# Fitting a minibinder to the exposed strand of ferrous iron transport protein A

Ferrous iron transport protein A from Desulfovibrionaceae poses a mixed chemical problem. Its site combines a strand offering backbone hydrogen bonds, a leucine-rich patch and a rim of charges, so a binder must cover greasy surface while accommodating polar groups.

Target sequence: MDRREDDNRTHLGAIAPGGQCTVARVGCDGCLGQRLGDLGLVPGETVTVVRNAPLRDPIEIKVSGFLVSLRRCEASLVEVTAK

Starting minibinder, 94 residues: SEEEILEEFFEEFWRNFEEKYEEIYGKELDEGEEDLFLAMKLSVKDGKFLPIEFFVDGPEEFVEIVKEVILELEEEFKEKYGRDLEINLDIFKN

Every structure and binding outcome here is computed rather than measured. Each mutant is made from, and compared with, the best design so far, called the current lead. Target residues are labelled as such; all others belong to the binder.

## The pairing strand and its surroundings

The first mutant is L29->R + F37->I. Loop residue L29 grazes target D57 and R71, while F37, on the first strand, lies against target L32, R35, L36 and E74. The calculation disfavors the pair. I37 reaches only target L32 and R35, and R29 sits near target R71, so both thinner packing and charge repulsion may contribute.

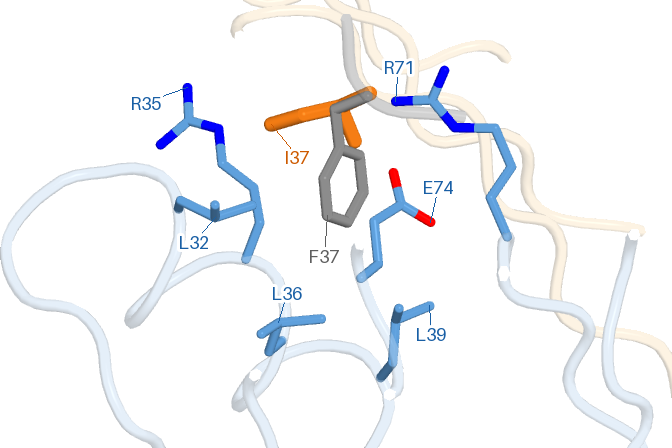
F37->I beside target L32, R35, L36 and E74, with the old side chain gray, the new one orange and target residues blue. Only one of the repeated predictions is pictured each time, with dashes for its possible hydrogen bonds; only those that persist from model to model count as bonds in the text.

In L38->S + K41->F, the backbone of L38 starts out bonded to target E74. K41 hydrogen-bonds to the backbone of target D38 and rests on target L39, F66 and V68. This mutant scores below the lead. It has no reliable modelled placement, perhaps partly because phenylalanine cannot supply lysine's hydrogen bond.

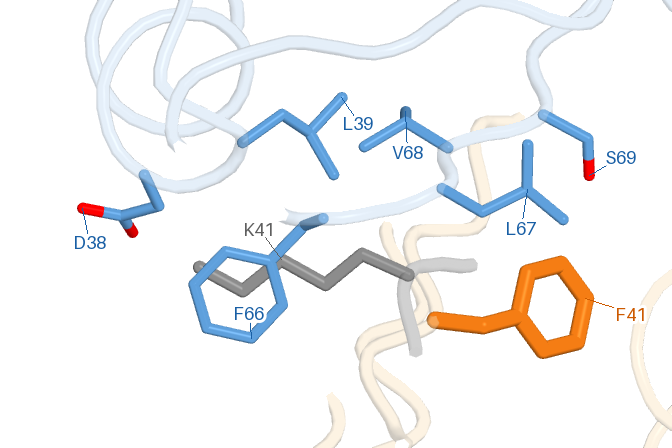
K41->F, overlaid on the earlier pose, near target D38, L39, F66 and V68.

S43->K + F92->L changes a serine that bonds to the target's G65 backbone and touches its F66, plus a third-strand ring lying on target R35. The result is a predicted gain, and both edits are kept. K43 lies along target G65 and F66, L92 meets target C31, and D90 gains a backbone hydrogen bond to target R35. Either edit could be responsible.

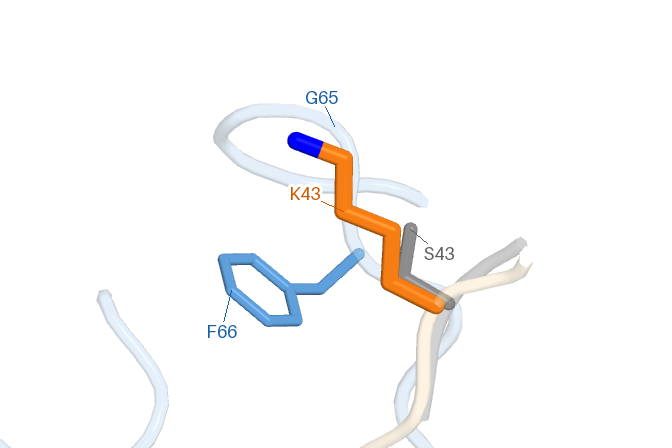
S43->K beside target G65 and F66.

Next comes L36->W + L38->K + K43->Y. L36 and L38 make backbone hydrogen bonds to target R71 and E74, respectively, and K43 covers target G65 and F66. The predicted loss is large. No dependable pose emerges, so contacts cannot explain it.

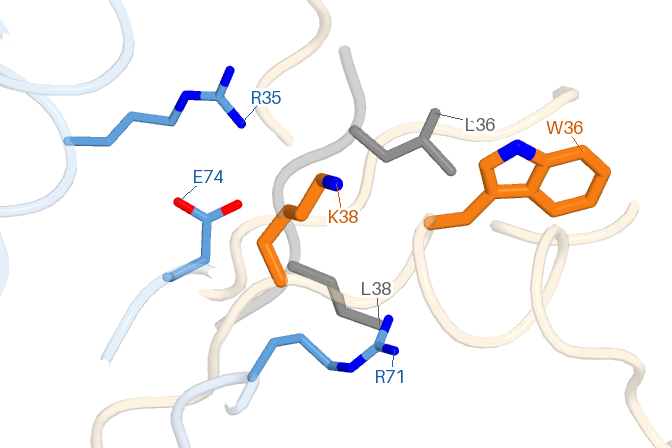
L36->W + L38->K near target R35, R71 and E74.

G32->N + L36->V + L42->V alters a loop glycine with no lasting contact and two leucines whose backbones bond to target R71 and L67; L42 also leans on the latter. The calculation favors this mutant, which becomes the lead. Both backbone bonds survive, N32 makes no steady contact, and D90 is no longer close to target D38. Reduced repulsion may help, as may valine's preference for strands at position 42.

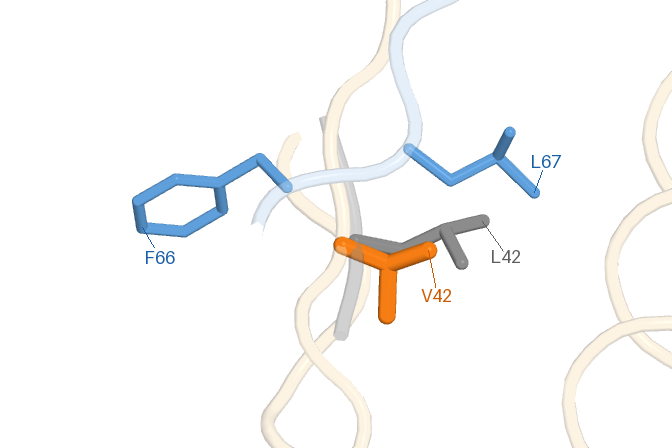
L42->V beside target F66 and L67.

L38->I + A39->K + F55->V involves the backbone partner of target E74, an alanine tucked against target L39 and L70, and a second-strand ring on target R35 and L39. It scores far below the lead. The complex cannot be modelled with confidence; plausibly, lysine brings charge and bulk among the leucines while valine removes cover.

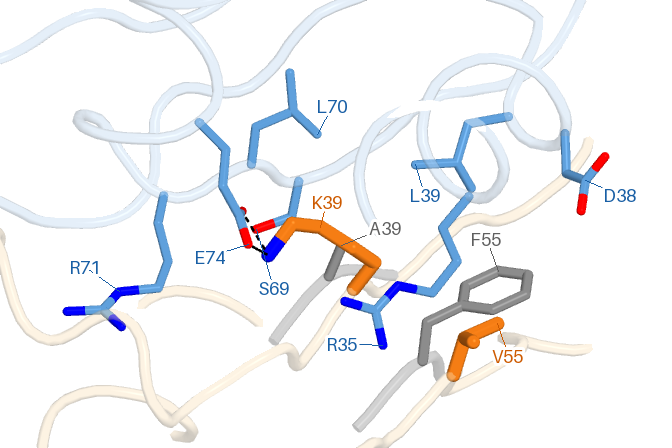
A39->K + F55->V among target R35, D38, L39 and L70.

Before E3->M + M40->L, helix residue E3 forms a salt bridge with target K62, and M40 touches target S69 and pairs with its backbone. The mutant scores above the lead and replaces it. The salt bridge goes and the pairing stays, while L6 and V42 gain contact with target L67, and W14 with target S69. The benefit may therefore come indirectly, through neighboring side chains.

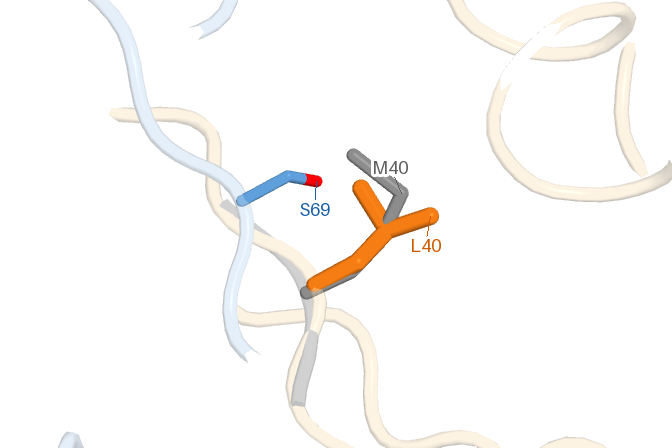
M40->L beside target S69.

## Side chains over the leucine patch

L29->F + K41->L replaces a leucine now resting on target R71 and the lysine spanning target D38, L39, F66 and V68. It is strongly disfavored. F29 still meets target R71, but L41 keeps only target L39 and V68, and W14 and A39 lose target L70. Lysine's long chain and hydrogen-bonding tip may suit this spot better than hydrocarbon alone.

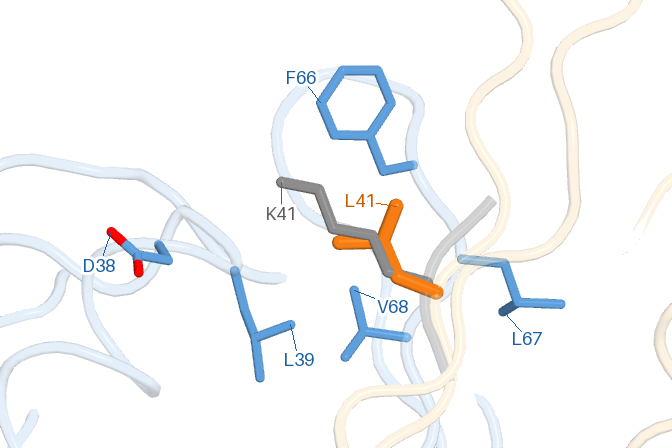
K41->L among target D38, L39, F66 and V68.

E33->D + K41->A changes the same lysine along with a loop glutamate that brushes target R71. A predicted loss follows. D33 gains a backbone hydrogen bond to target R71, but A41 scarcely reaches the surface, again suggesting that lysine's length and hydrogen bond matter.

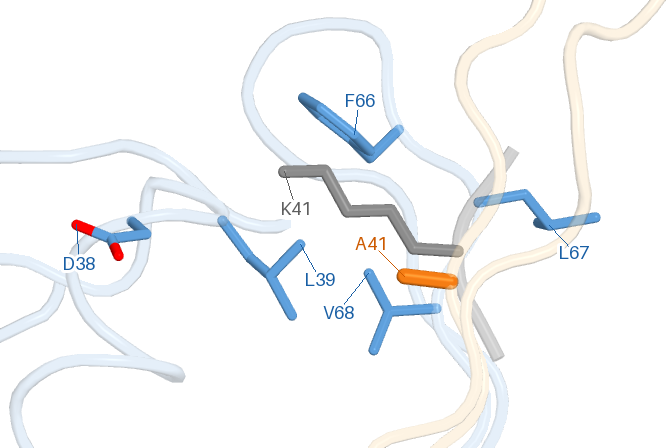
K41->A among target D38, L39, F66 and V68.

In L29->F + F37->Y + V42->L, the outgoing L29 touches target R71, F37 covers target L32, R35 and E74, and V42 pairs with and rests on target L67. The mutant falls far below the lead. L42 keeps its contacts, but F29 disengages, Y37 loses target L32, and the salt bridge from E7 to target R51 disappears. Tyrosine's hydroxyl may fit poorly beside the leucines, though its effect is not isolated.

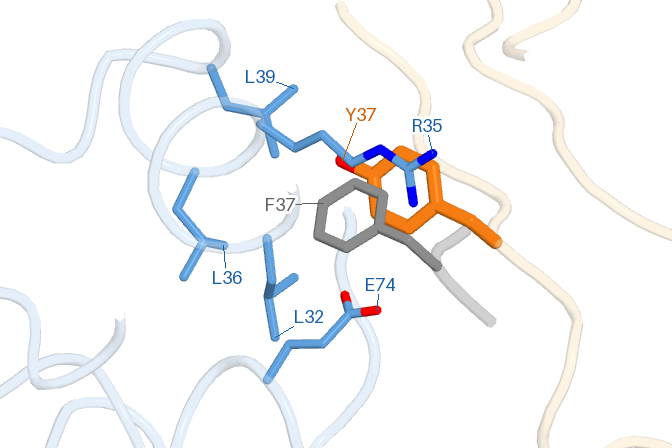
F37->Y near target L32, R35, L36 and E74.

F37->S + A39->F moves the ring from its place against target L32, R35 and E74 to the position facing target L39 and L70. This brings a large predicted loss. S37 hardly touches the target, although F39 reaches all those residues and target L36 too. Touching the same surface from another position apparently does not reproduce the fit.

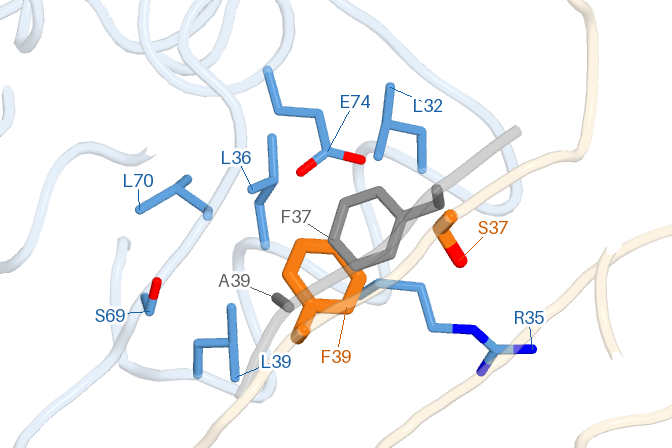
F37->S + A39->F among target L32, R35, L39, L70 and E74.

## The binder's helix and the charged rim

F10->V + E33->D + D57->N edits a helix residue lying on target L67 and S69, the glutamate grazing target R71, and a second-strand aspartate salt-bridged to target R35. The calculation favors it, and all three edits carry forward. V10 and D33 make only glancing contacts, while N57 hydrogen-bonds to target R35 and W14 gains contact with target D57. These shifts do not clearly explain the gain.

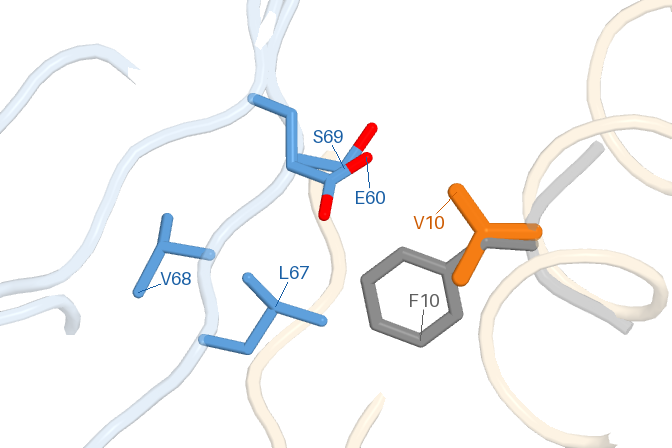
F10->V near target E60, L67 and S69.

W14->R + F37->W + N57->D spans three regions. W14 hydrogen-bonds to target S69 and nestles against target D57, P58, L70 and R71; F37 covers the leucine patch; N57 bonds to target R35. The mutant scores far below the lead. Its placement is uncertain, but R14 could repel target R71, and W37 may be too bulky.

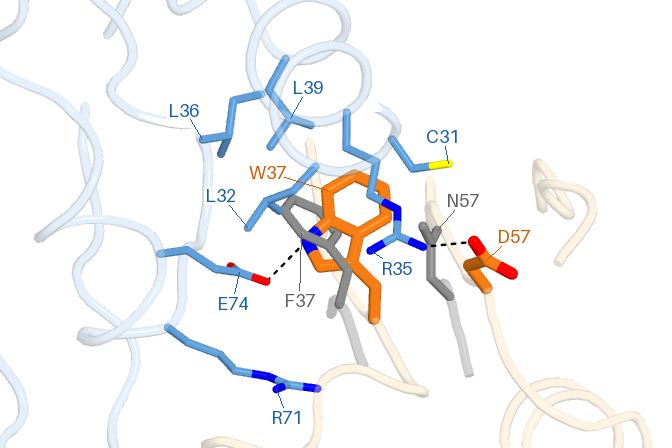
F37->W + N57->D near target L32, R35, L36 and E74.

With E7->L + E11->D + D90->H, three acids change. E7 forms a salt bridge with target R51 near target E60, E11 skims target R51, and D90 holds target R35 through a salt bridge and a backbone bond. The combination is disfavored. L7 meets target L67 and D11 takes over the bridge to target R51, but H90 disengages, and V56 and N57 lose their hydrogen bonds to target R35.

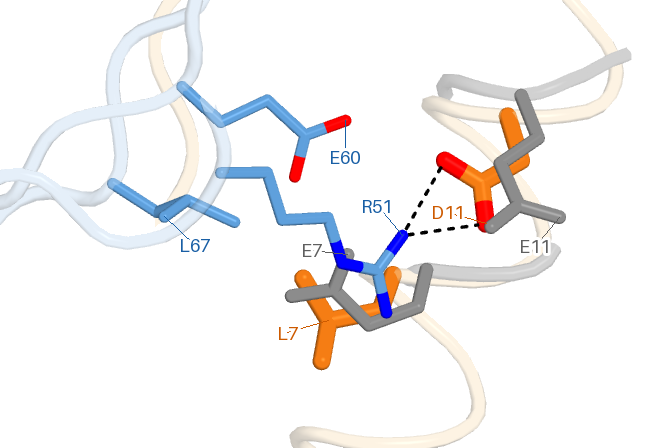
E7->L + E11->D near target R51, E60 and L67.

E7->L + E11->D alone replaces the two glutamates near target R51. It scores about level with the lead and is not kept. D11 again bridges to target R51, while L7 makes only faint contact. The comparison points to D90->H as the source of the preceding loss, probably through disrupted bonding around target R35.

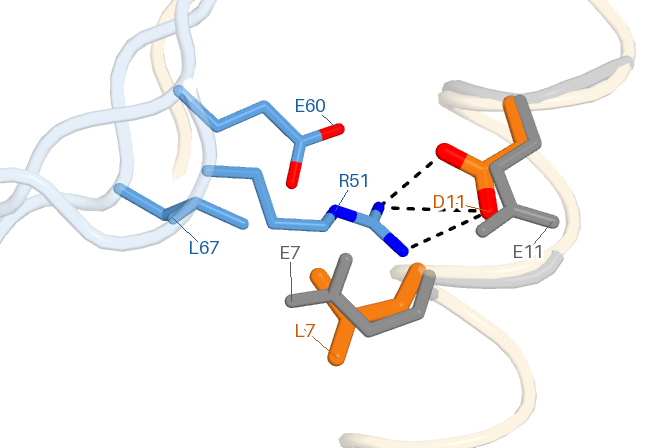
E7->L + E11->D beside target R51, E60 and L67.

E11->D + E34->K changes residues that lightly touch target R51 and L32, respectively. The prediction is essentially unchanged, and the lead stays. D11 forms its salt bridge and K34 meets target L77, suggesting that extra contacts at the rim need not add much.

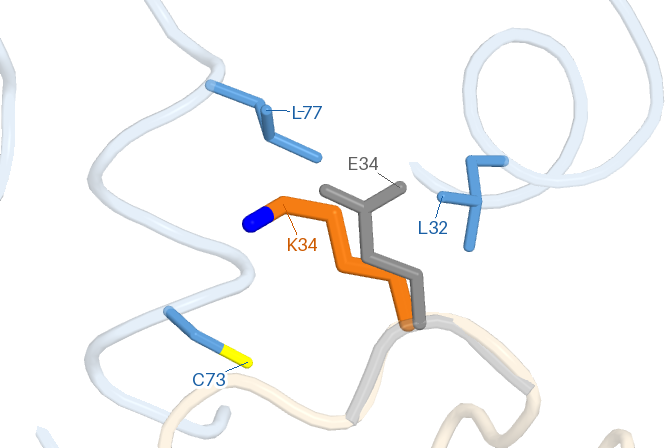
E34->K near target L32, C73 and L77.

In E31->F + F55->D + V56->M, loop residue E31 initially skirts target L55, R71, R72 and C73. F55 covers target R35, D38 and L39, and the backbone of V56 bonds to target R35. The calculation strongly disfavors the mutant. No trustworthy pose results; one possible cause is that D55 puts a negative charge beside target D38.

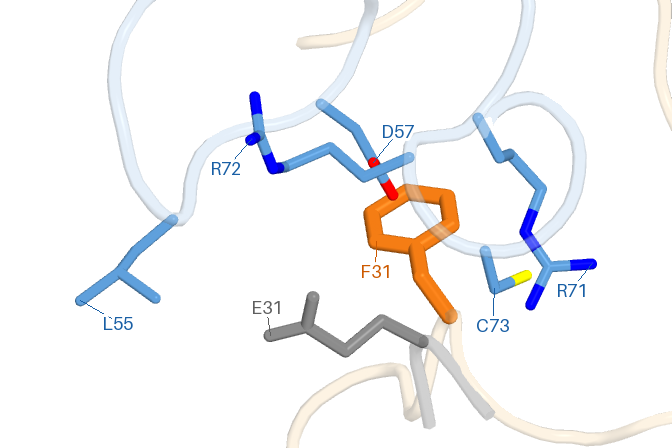
E31->F, overlaid on the earlier pose, near target L55, R71, R72 and C73.

## The interface as a whole

The best design scores far above the start and has a confidently predicted interface. It carries E3->M + F10->V + G32->N + E33->D + L36->V + M40->L + L42->V + S43->K + D57->N + F92->L.

Final sequence: SEMEILEEFVEEFWRNFEEKYEEIYGKELDENDEDVFLALKVKVKDGKFLPIEFFVNGPEEFVEIVKEVILELEEEFKEKYGRDLEINLDILKN

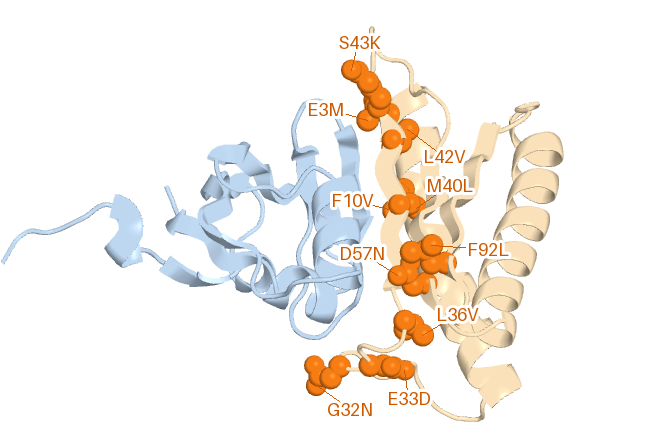
The final complex, with the target pale blue, the binder pale orange and side chains that differ from the start as orange spheres.

The predictions favor a strand whose backbone pairs with target S69 and L67 through positions 40 and 42, where leucine and valine serve well. Over the leucine patch, they favor phenylalanine at 37 and 55, a small alanine at 39, and lysine at 41 reaching the backbone of target D38. On the flanks, they favor tryptophan at 14 against target P58 and S69, and aspartate at 90, accompanied by asparagine at 57, holding target R35. Positions 7 and 11 appear more tolerant.

Because edits came in groups, most single-position preferences remain inferences. With that caution, the predictions argue against resizing or moving the ring at 37, adding charge at 39 or 55, putting a purely hydrophobic side chain at 41, and giving up the acid at 90.